# Changing a minibinder against a DUF192 protein

The target is a DUF192 domain-containing protein from Betaproteobacteria.

Target sequence: MLRACFTVLLIISVLNTAGAENQQLPIMKLSILDHVITVELADTASARMIGLMHRRNLPKNSGMLFVFPAPGIHCMWMKDTVIPLSVAFLDKTGKIINLAEMASETLAPHCSTSAARYALEMNSGWFAARKIKVGDRMIGL

Starting binder: MSVYDEMREAMKEFLEYLEKNNIKDKKERFELFKEFLKENPDLIDRYQASGPTEEEVKEFIKFTAKALE

The two are predicted to dock like this:
Amino acid sequence: MLRACFTVLLIISVLNTAGAENQQLPIMKLSILDHVITVELADTASARMIGLMHRRNLPKNSGMLFVFPAPGIHCMWMKDTVIPLSVAFLDKTGKIINLAEMASETLAPHCSTSAARYALEMNSGWFAARKIKVGDRMIGL
Amino acid sequence: MSVYDEMREAMKEFLEYLEKNNIKDKKERFELFKEFLKENPDLIDRYQASGPTEEEVKEFIKFTAKALE
Repeated sequence: MLRACFTVLLIISVLNTAGAENQQLPIMKLSILDHVITVELADTASARMIGLMHRRNLPKNSGMLFVFPAPGIHCMWMKDTVIPLSVAFLDKTGKIINLAEMASETLAPHCSTSAARYALEMNSGWFAARKIKVGDRMIGL
Repeated sequence: MSVYDEMREAMKEFLEYLEKNNIKDKKERFELFKEFLKENPDLIDRYQASGPTEEEVKEFIKFTAKALE
């Protein structure tokens, strides 16, 4: 009851500032092998939880880099994510631990197979088309 | 109380808020969900750092899916 009233007040306040807080995430350039990519950096709690929800497309070499608060087993999902994606889970050195293809709007979690510090989401098939595999390293972290 | 229990309780309170205030519009529910996330950055960071089990992740997914209906 009291927390619901508090939440309503915050919503009103945020609606007054929503336009200012709809700024895009930071952008970084990175590379894997000889392939340069441009990523949005999801290094805040809300950015990681929202991910690419409701994005209708990504440019060919654009994606999102998730920075987890600690190395560990981390899981990605596709709730409200209407484009299909490929994910690479990366250890703290930027080495690819495992890869997965994630169908749009599916809830089944896709998890790293060992301690990951990052996840990279690209358009579906992006890694396979470039013969990027487990053990390859992202440069620029 | 575990950080997972804290996260579950926070999600339950958010769902109760939506139901109590009869918020049924999907776009409005998503905007409110984004605000809920922004209000709870420390809890979310601690939850993700705690290494939730696959079952805990599935339960969180279920709550979030219901919130975004």

All structures and effects described here are computed predictions, with no experimental measurement behind them.

## Around the target's Met49 and Ile50

The first mutant carries Phe60Met in binder helix 3, where the phenylalanine rests against target Met49. The predicted effect is neutral, so the starting design remains the running best. Met60 finds no lasting partner, the binder shifts, and its Lys26 forms a salt bridge with target Asp80. Either the ring contributes little or the new bridge offsets its loss.

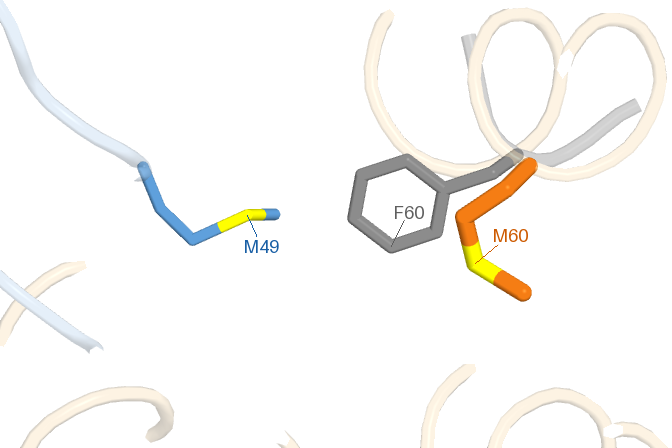
Phe60Met near target Met49, with the old side chain in gray, the new one in orange and the target in blue. Dashes in these pictures mark polar contacts in a single prediction; the discussion ignores those that don't recur across predictions.

Phe33Ala, in binder helix 2, changes a ring that lies against target Ile50. The predicted effect is strongly negative, and the binder can no longer be placed reliably on the target. A methyl group is probably too small to cover the isoleucine or support the neighboring binder side chains.

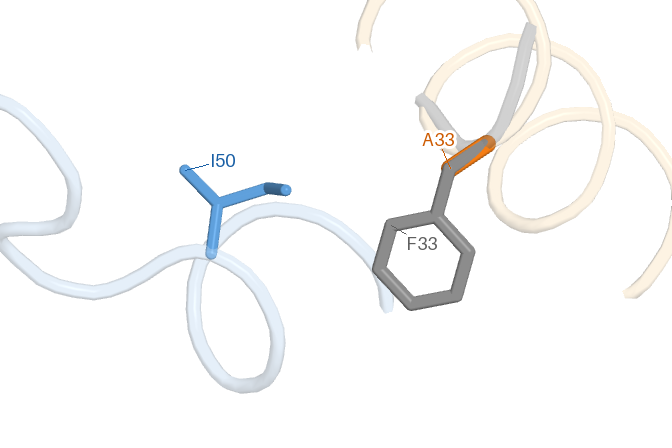
Phe33Ala overlaid on the earlier pose, beside target Ile50.

The next mutant combines Phe30Tyr and Glu35Lys in helix 2 with Val57Ala and Ala67Val in helix 3. Binder Phe30 touches target Ile50, Met53 and His54, Val57 touches target Cys75, and the other two have no regular contact. Together they have a strongly negative predicted effect. No dependable binding arrangement emerges. A hydroxyl pushed into a largely nonpolar patch or lost bulk at position 57 could be responsible, but the changes cannot be separated.

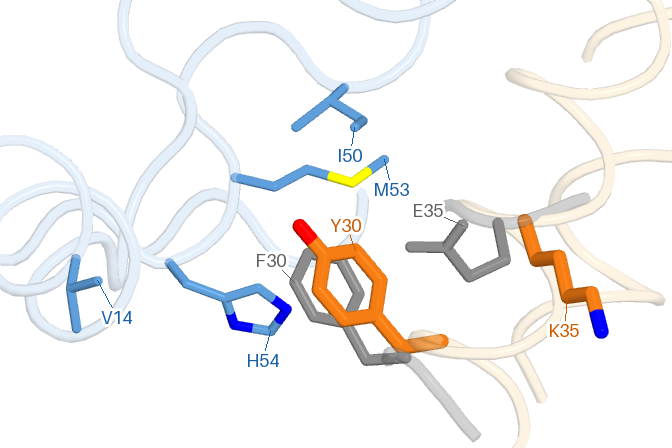
Phe30Tyr and Glu35Lys with target Val14, Ile50, Met53 and His54.

Glu39Met replaces a helix 2 residue that makes no consistent contact with the target. Its predicted effect is strongly negative, leaving the binder's position uncertain. The contacts do not explain this, although an exposed charge can matter to a binder's own structure.

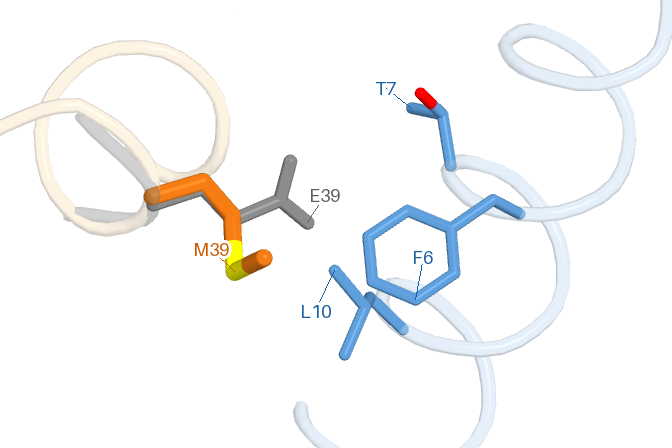
Glu39Met overlaid on the earlier pose, with target Phe6, Thr7 and Leu10.

Leu32Trp, Leu37Phe, Glu39Tyr and Ile61Leu come as a set. In helix 2, Leu37 sits among target Ser46, Met49 and Ile50, while binder Leu32 and Glu39 have no steady partner. In helix 3, Ile61 meets target Trp77, Leu107 and Pro109. The predicted effect is negative by a wide margin, and the modelled complex is unreliable. Three new aromatic side chains may crowd helix 2, but the set also removes Glu39, whose replacement was costly by itself.

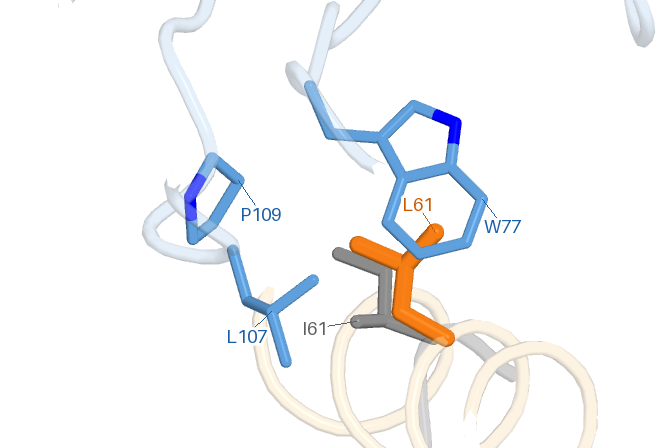
Ile61Leu overlaid on the earlier pose, with target Trp77, Leu107 and Pro109.

Lys38Tyr alters a helix 2 lysine that only grazes target Ser46. This has a large negative predicted effect. The tyrosine settles against that serine, but binder Phe30 and Phe33 both lose contact with target Ile50. The mutant seems to trade valuable hydrophobic packing for a minor contact at the edge.

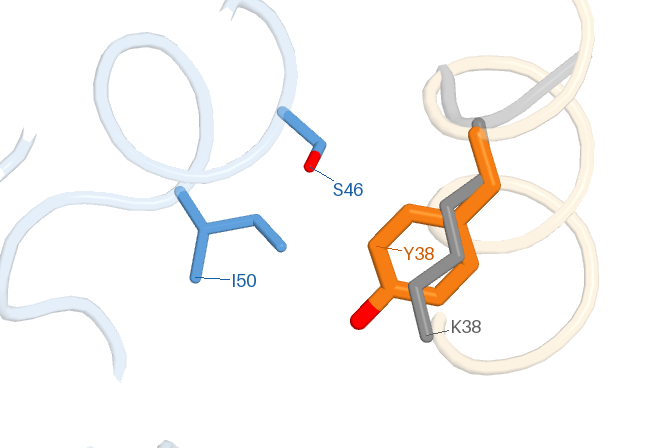
Lys38Tyr with target Ser46 and Ile50, the earlier binder overlaid on the new pose.

## The target's Trp77 loop and Ile50 patch

Still on the starting design, Ile61Phe changes the helix 3 residue that touches target Trp77, Leu107 and Pro109. The predicted effect is strongly positive, and this mutant becomes the running best. Phe61 keeps target Trp77 and Pro109, gives up Leu107, and adds Cys75 and Met76. Binder Ala65 now reaches target Trp77 too, and binder Lys26 pairs with target Asp80. The broad, flat ring probably fills this nonpolar loop surface better than a branched isoleucine does. The same salt bridge appeared with Phe60Met for no net gain, which points to packing as the main cause.

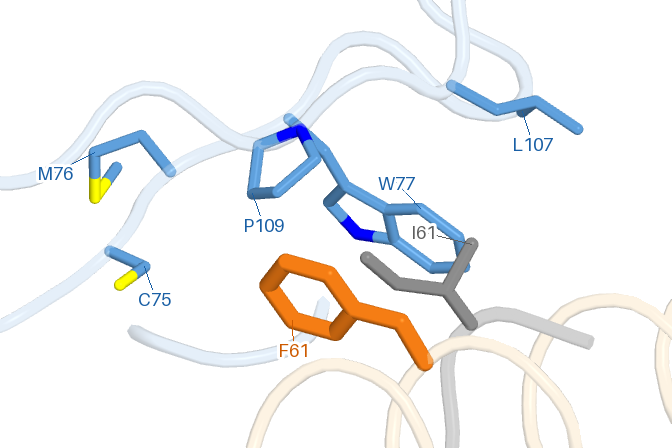
Ile61Phe among target Cys75, Met76, Trp77, Leu107 and Pro109.

With Phe61 carried forward, Phe33Met revisits a helix 2 ring that covers target Ile50. The predicted effect is strongly negative, with no trustworthy placement of the binder. Since alanine and the much larger methionine both fare badly, this position probably needs the shape and rigidity of a ring as well as hydrophobicity.

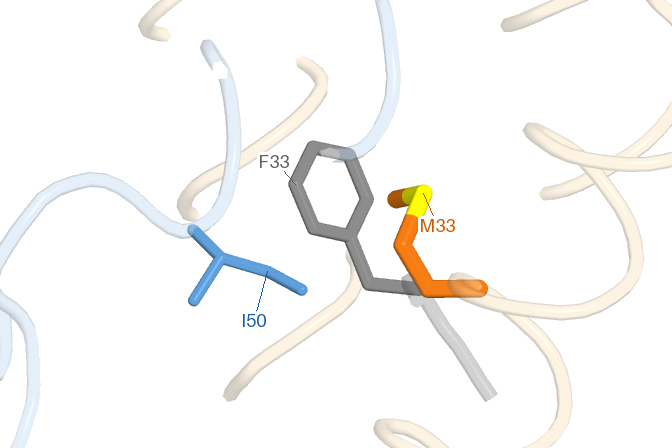
Phe33Met beside target Ile50.

Another mutant brings Lys26Leu, Phe30His, Lys34Glu and Leu68Lys. Binder Lys26 bridges to target Asp80 while sitting near the like-charged target Lys79. Binder Phe30 and Lys34 both touch target Ile50, with Phe30 also on target His54, and binder Leu68 lies against target Met53 and Lys79. The combined predicted effect is strongly negative. The binder has no well-defined position, plausibly because a salt bridge disappears while two hydrophobic contacts become polar or charged. No single change can be blamed.

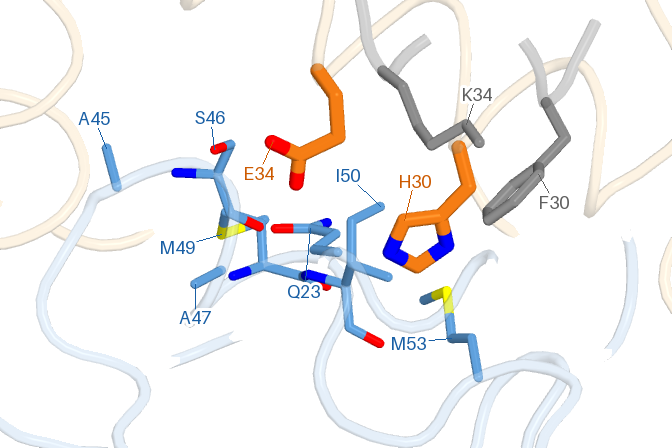
Phe30His and Lys34Glu overlaid on the earlier pose, with target residues including Ser46, Met49, Ile50 and Met53.

## The target loops at Pro69, Cys75 and Pro109

Ala49Glu changes a small helix 2 residue that sits against target Pro69. Here the predicted effect is strongly negative. The glutamate contacts target Ala70 instead and forms no salt bridge. A long, charged side chain likely fits poorly where a methyl group met the proline ring.

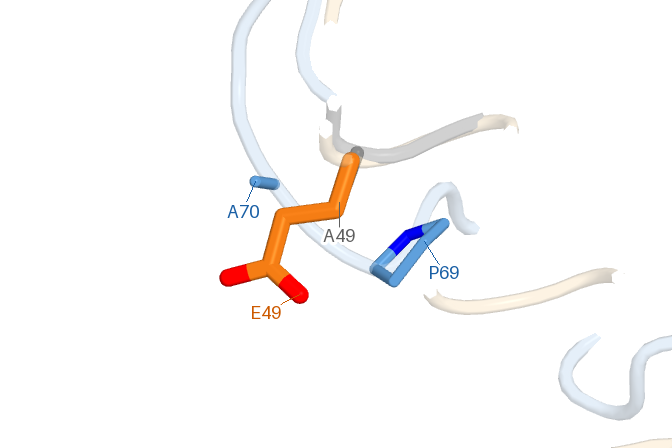
Ala49Glu with target Pro69 and Ala70, the earlier binder overlaid on the new pose.

In helix 3, Lys58Leu replaces a lysine that leans on target Pro109. The result is a large negative predicted effect. Leucine still touches the proline, though the binder shifts, so the contacts offer no clear explanation. Lysine may suit this spot because its carbon chain can pack while its charged tip stays in water.

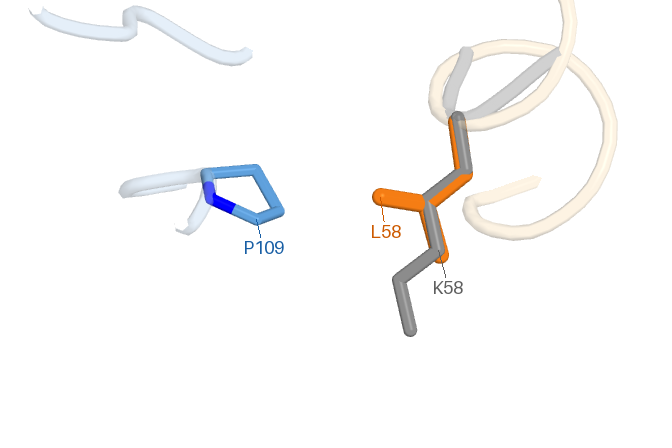
Lys58Leu at target Pro109, the earlier binder overlaid on the new pose.

One position earlier, Val57Thr changes the binder residue resting on target Cys75. The predicted effect is positive, and Thr57 joins Phe61 in the running best. Threonine keeps the cysteine contact as the binder moves. It has valine's branched shape with a hydroxyl in place of one methyl, which may suit a partly exposed site, but no new hydrogen bond to the target appears to account for the gain.

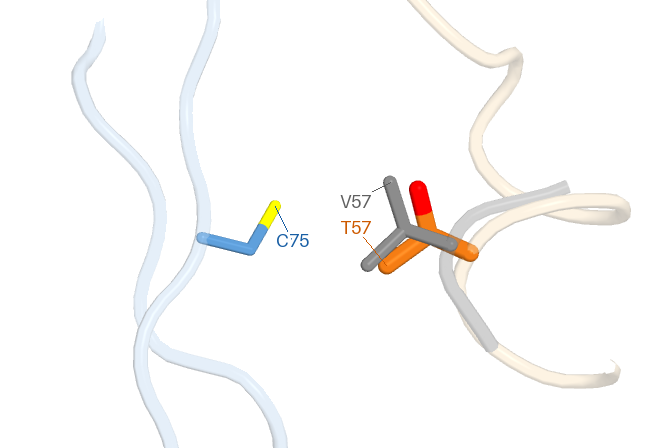
Val57Thr next to target Cys75.

The following mutant has Glu16Asp in helix 1, Pro41Ala in helix 2, and Glu54Ile and Phe60Met in helix 3. Neither glutamate has a lasting target contact, Pro41 brushes target Ala45, and Phe60 touches target Met49. Their joint predicted effect is positive, so all four enter the running best.

Ile54 now packs against target Ile73 and Cys111. Binder Ala41 still only skims target Ala45, while binder Asp16 and Met60 make no regular contact. As the binder shifts, its Lys58 regains target Pro109 and its Phe61 regains target Met76, while its Asp45 leaves target Pro69. The added hydrophobic contact at position 54 is a plausible source of the gain, especially as Phe60Met was neutral earlier, but no mutant tests it alone.

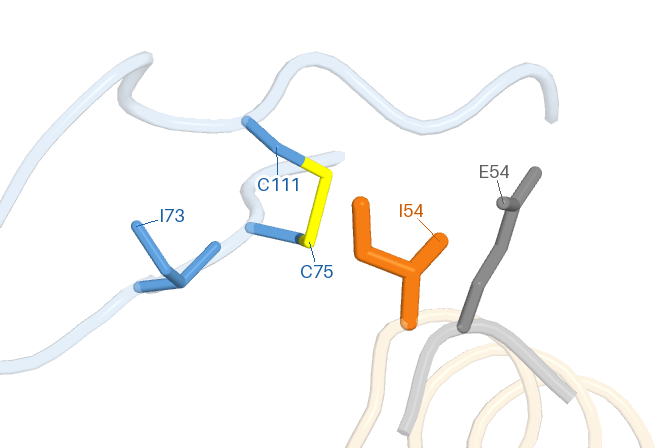
Glu54Ile with target Ile73, Cys75 and Cys111.

## The target's Arg48 helix, Met53 and Lys79

Leu37Glu changes the helix 2 leucine nestled among target Ser46, Met49 and Ile50. The predicted effect is strongly negative, and no convincing complex forms. Burying a carboxylate against methionine and isoleucine would strip away its water without supplying a countercharge, which likely explains the loss.

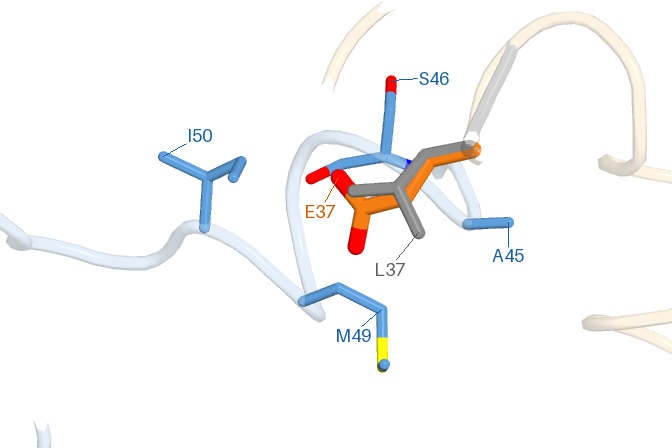
Leu37Glu overlaid on the earlier pose, with target Ala45, Ser46, Met49 and Ile50.

Farther along helix 2, Asp45Leu replaces the salt bridge partner of target Arg48. This also has a strongly negative predicted effect, and where the binder sits becomes unclear. Leucine is similar in shape to aspartate but cannot pair with arginine's charge, suggesting that the carboxylate is what counts.

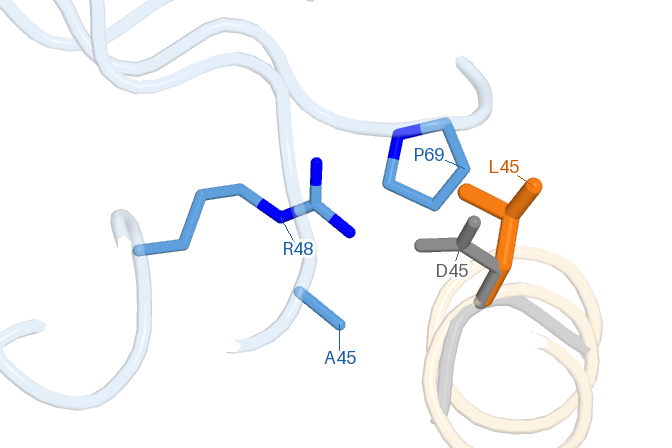
Asp45Leu overlaid on the earlier pose, with target Ala45, Arg48 and Pro69.

Leu68Ile lies near the end of helix 3, where the leucine touches target Met53 and Lys79. The predicted effect is negligible, and the running best keeps Leu68. Isoleucine reaches the same two residues, so this site appears to accept either branching pattern.

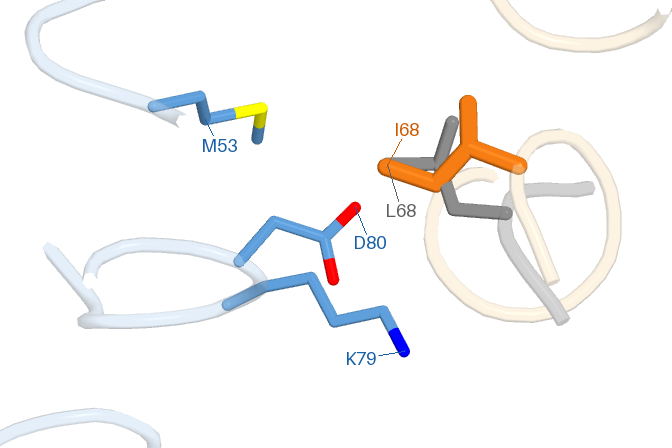
Leu68Ile with target Met53, Lys79 and Asp80.

## The whole interface

The best design overall carries Glu16Asp, Pro41Ala, Glu54Ile, Val57Thr, Phe60Met and Ile61Phe. Relative to the start, the predicted effect is strongly positive, and the interface is modelled with confidence.

Final binder: MSVYDEMREAMKEFLDYLEKNNIKDKKERFELFKEFLKENADLIDRYQASGPTIEETKEMFKFTAKALE

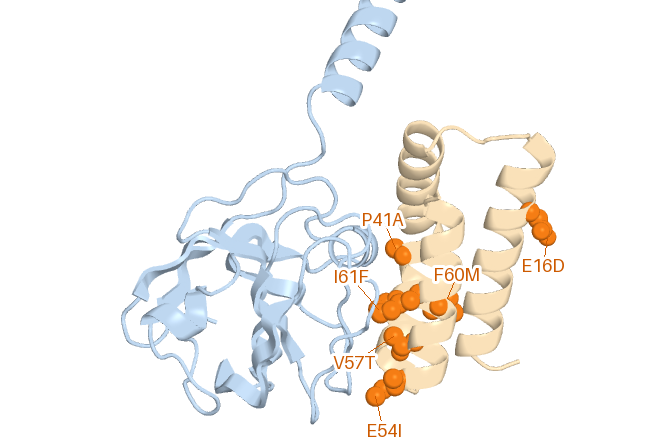
The final complex, with the target in pale blue, the binder in pale orange and the side chains that differ from the start as orange spheres.

The predictions favor a binder that covers two largely nonpolar areas of this target. On binder helix 2, they favor an aromatic ring at 33 and leucine at 37, which gather around target Ile50 together with binder Phe30 and Lys34. Beside that cluster they favor an acidic residue at 45 for target Arg48, which also hydrogen bonds to binder Gln48, and a small residue at 49 against target Pro69.

On binder helix 3, the clearest preference is phenylalanine at 61, spanning target Cys75, Met76, Trp77 and Pro109. Threonine is favored over valine at 57 and lysine over leucine at 58. A hydrophobic residue at 54 probably helps by reaching target Ile73 and Cys111. Binder positions 60 and 68 tolerate the conservative hydrophobic changes tried.

The predictions argue against losing the ring at binder position 33, placing glutamate at 37 or 49, and removing the charge at 45. They also discourage adding hydrophobic groups indiscriminately: Lys38Tyr, Glu39Met and Lys58Leu each have a large negative predicted effect, even though none of the original residues forms a salt bridge with the target.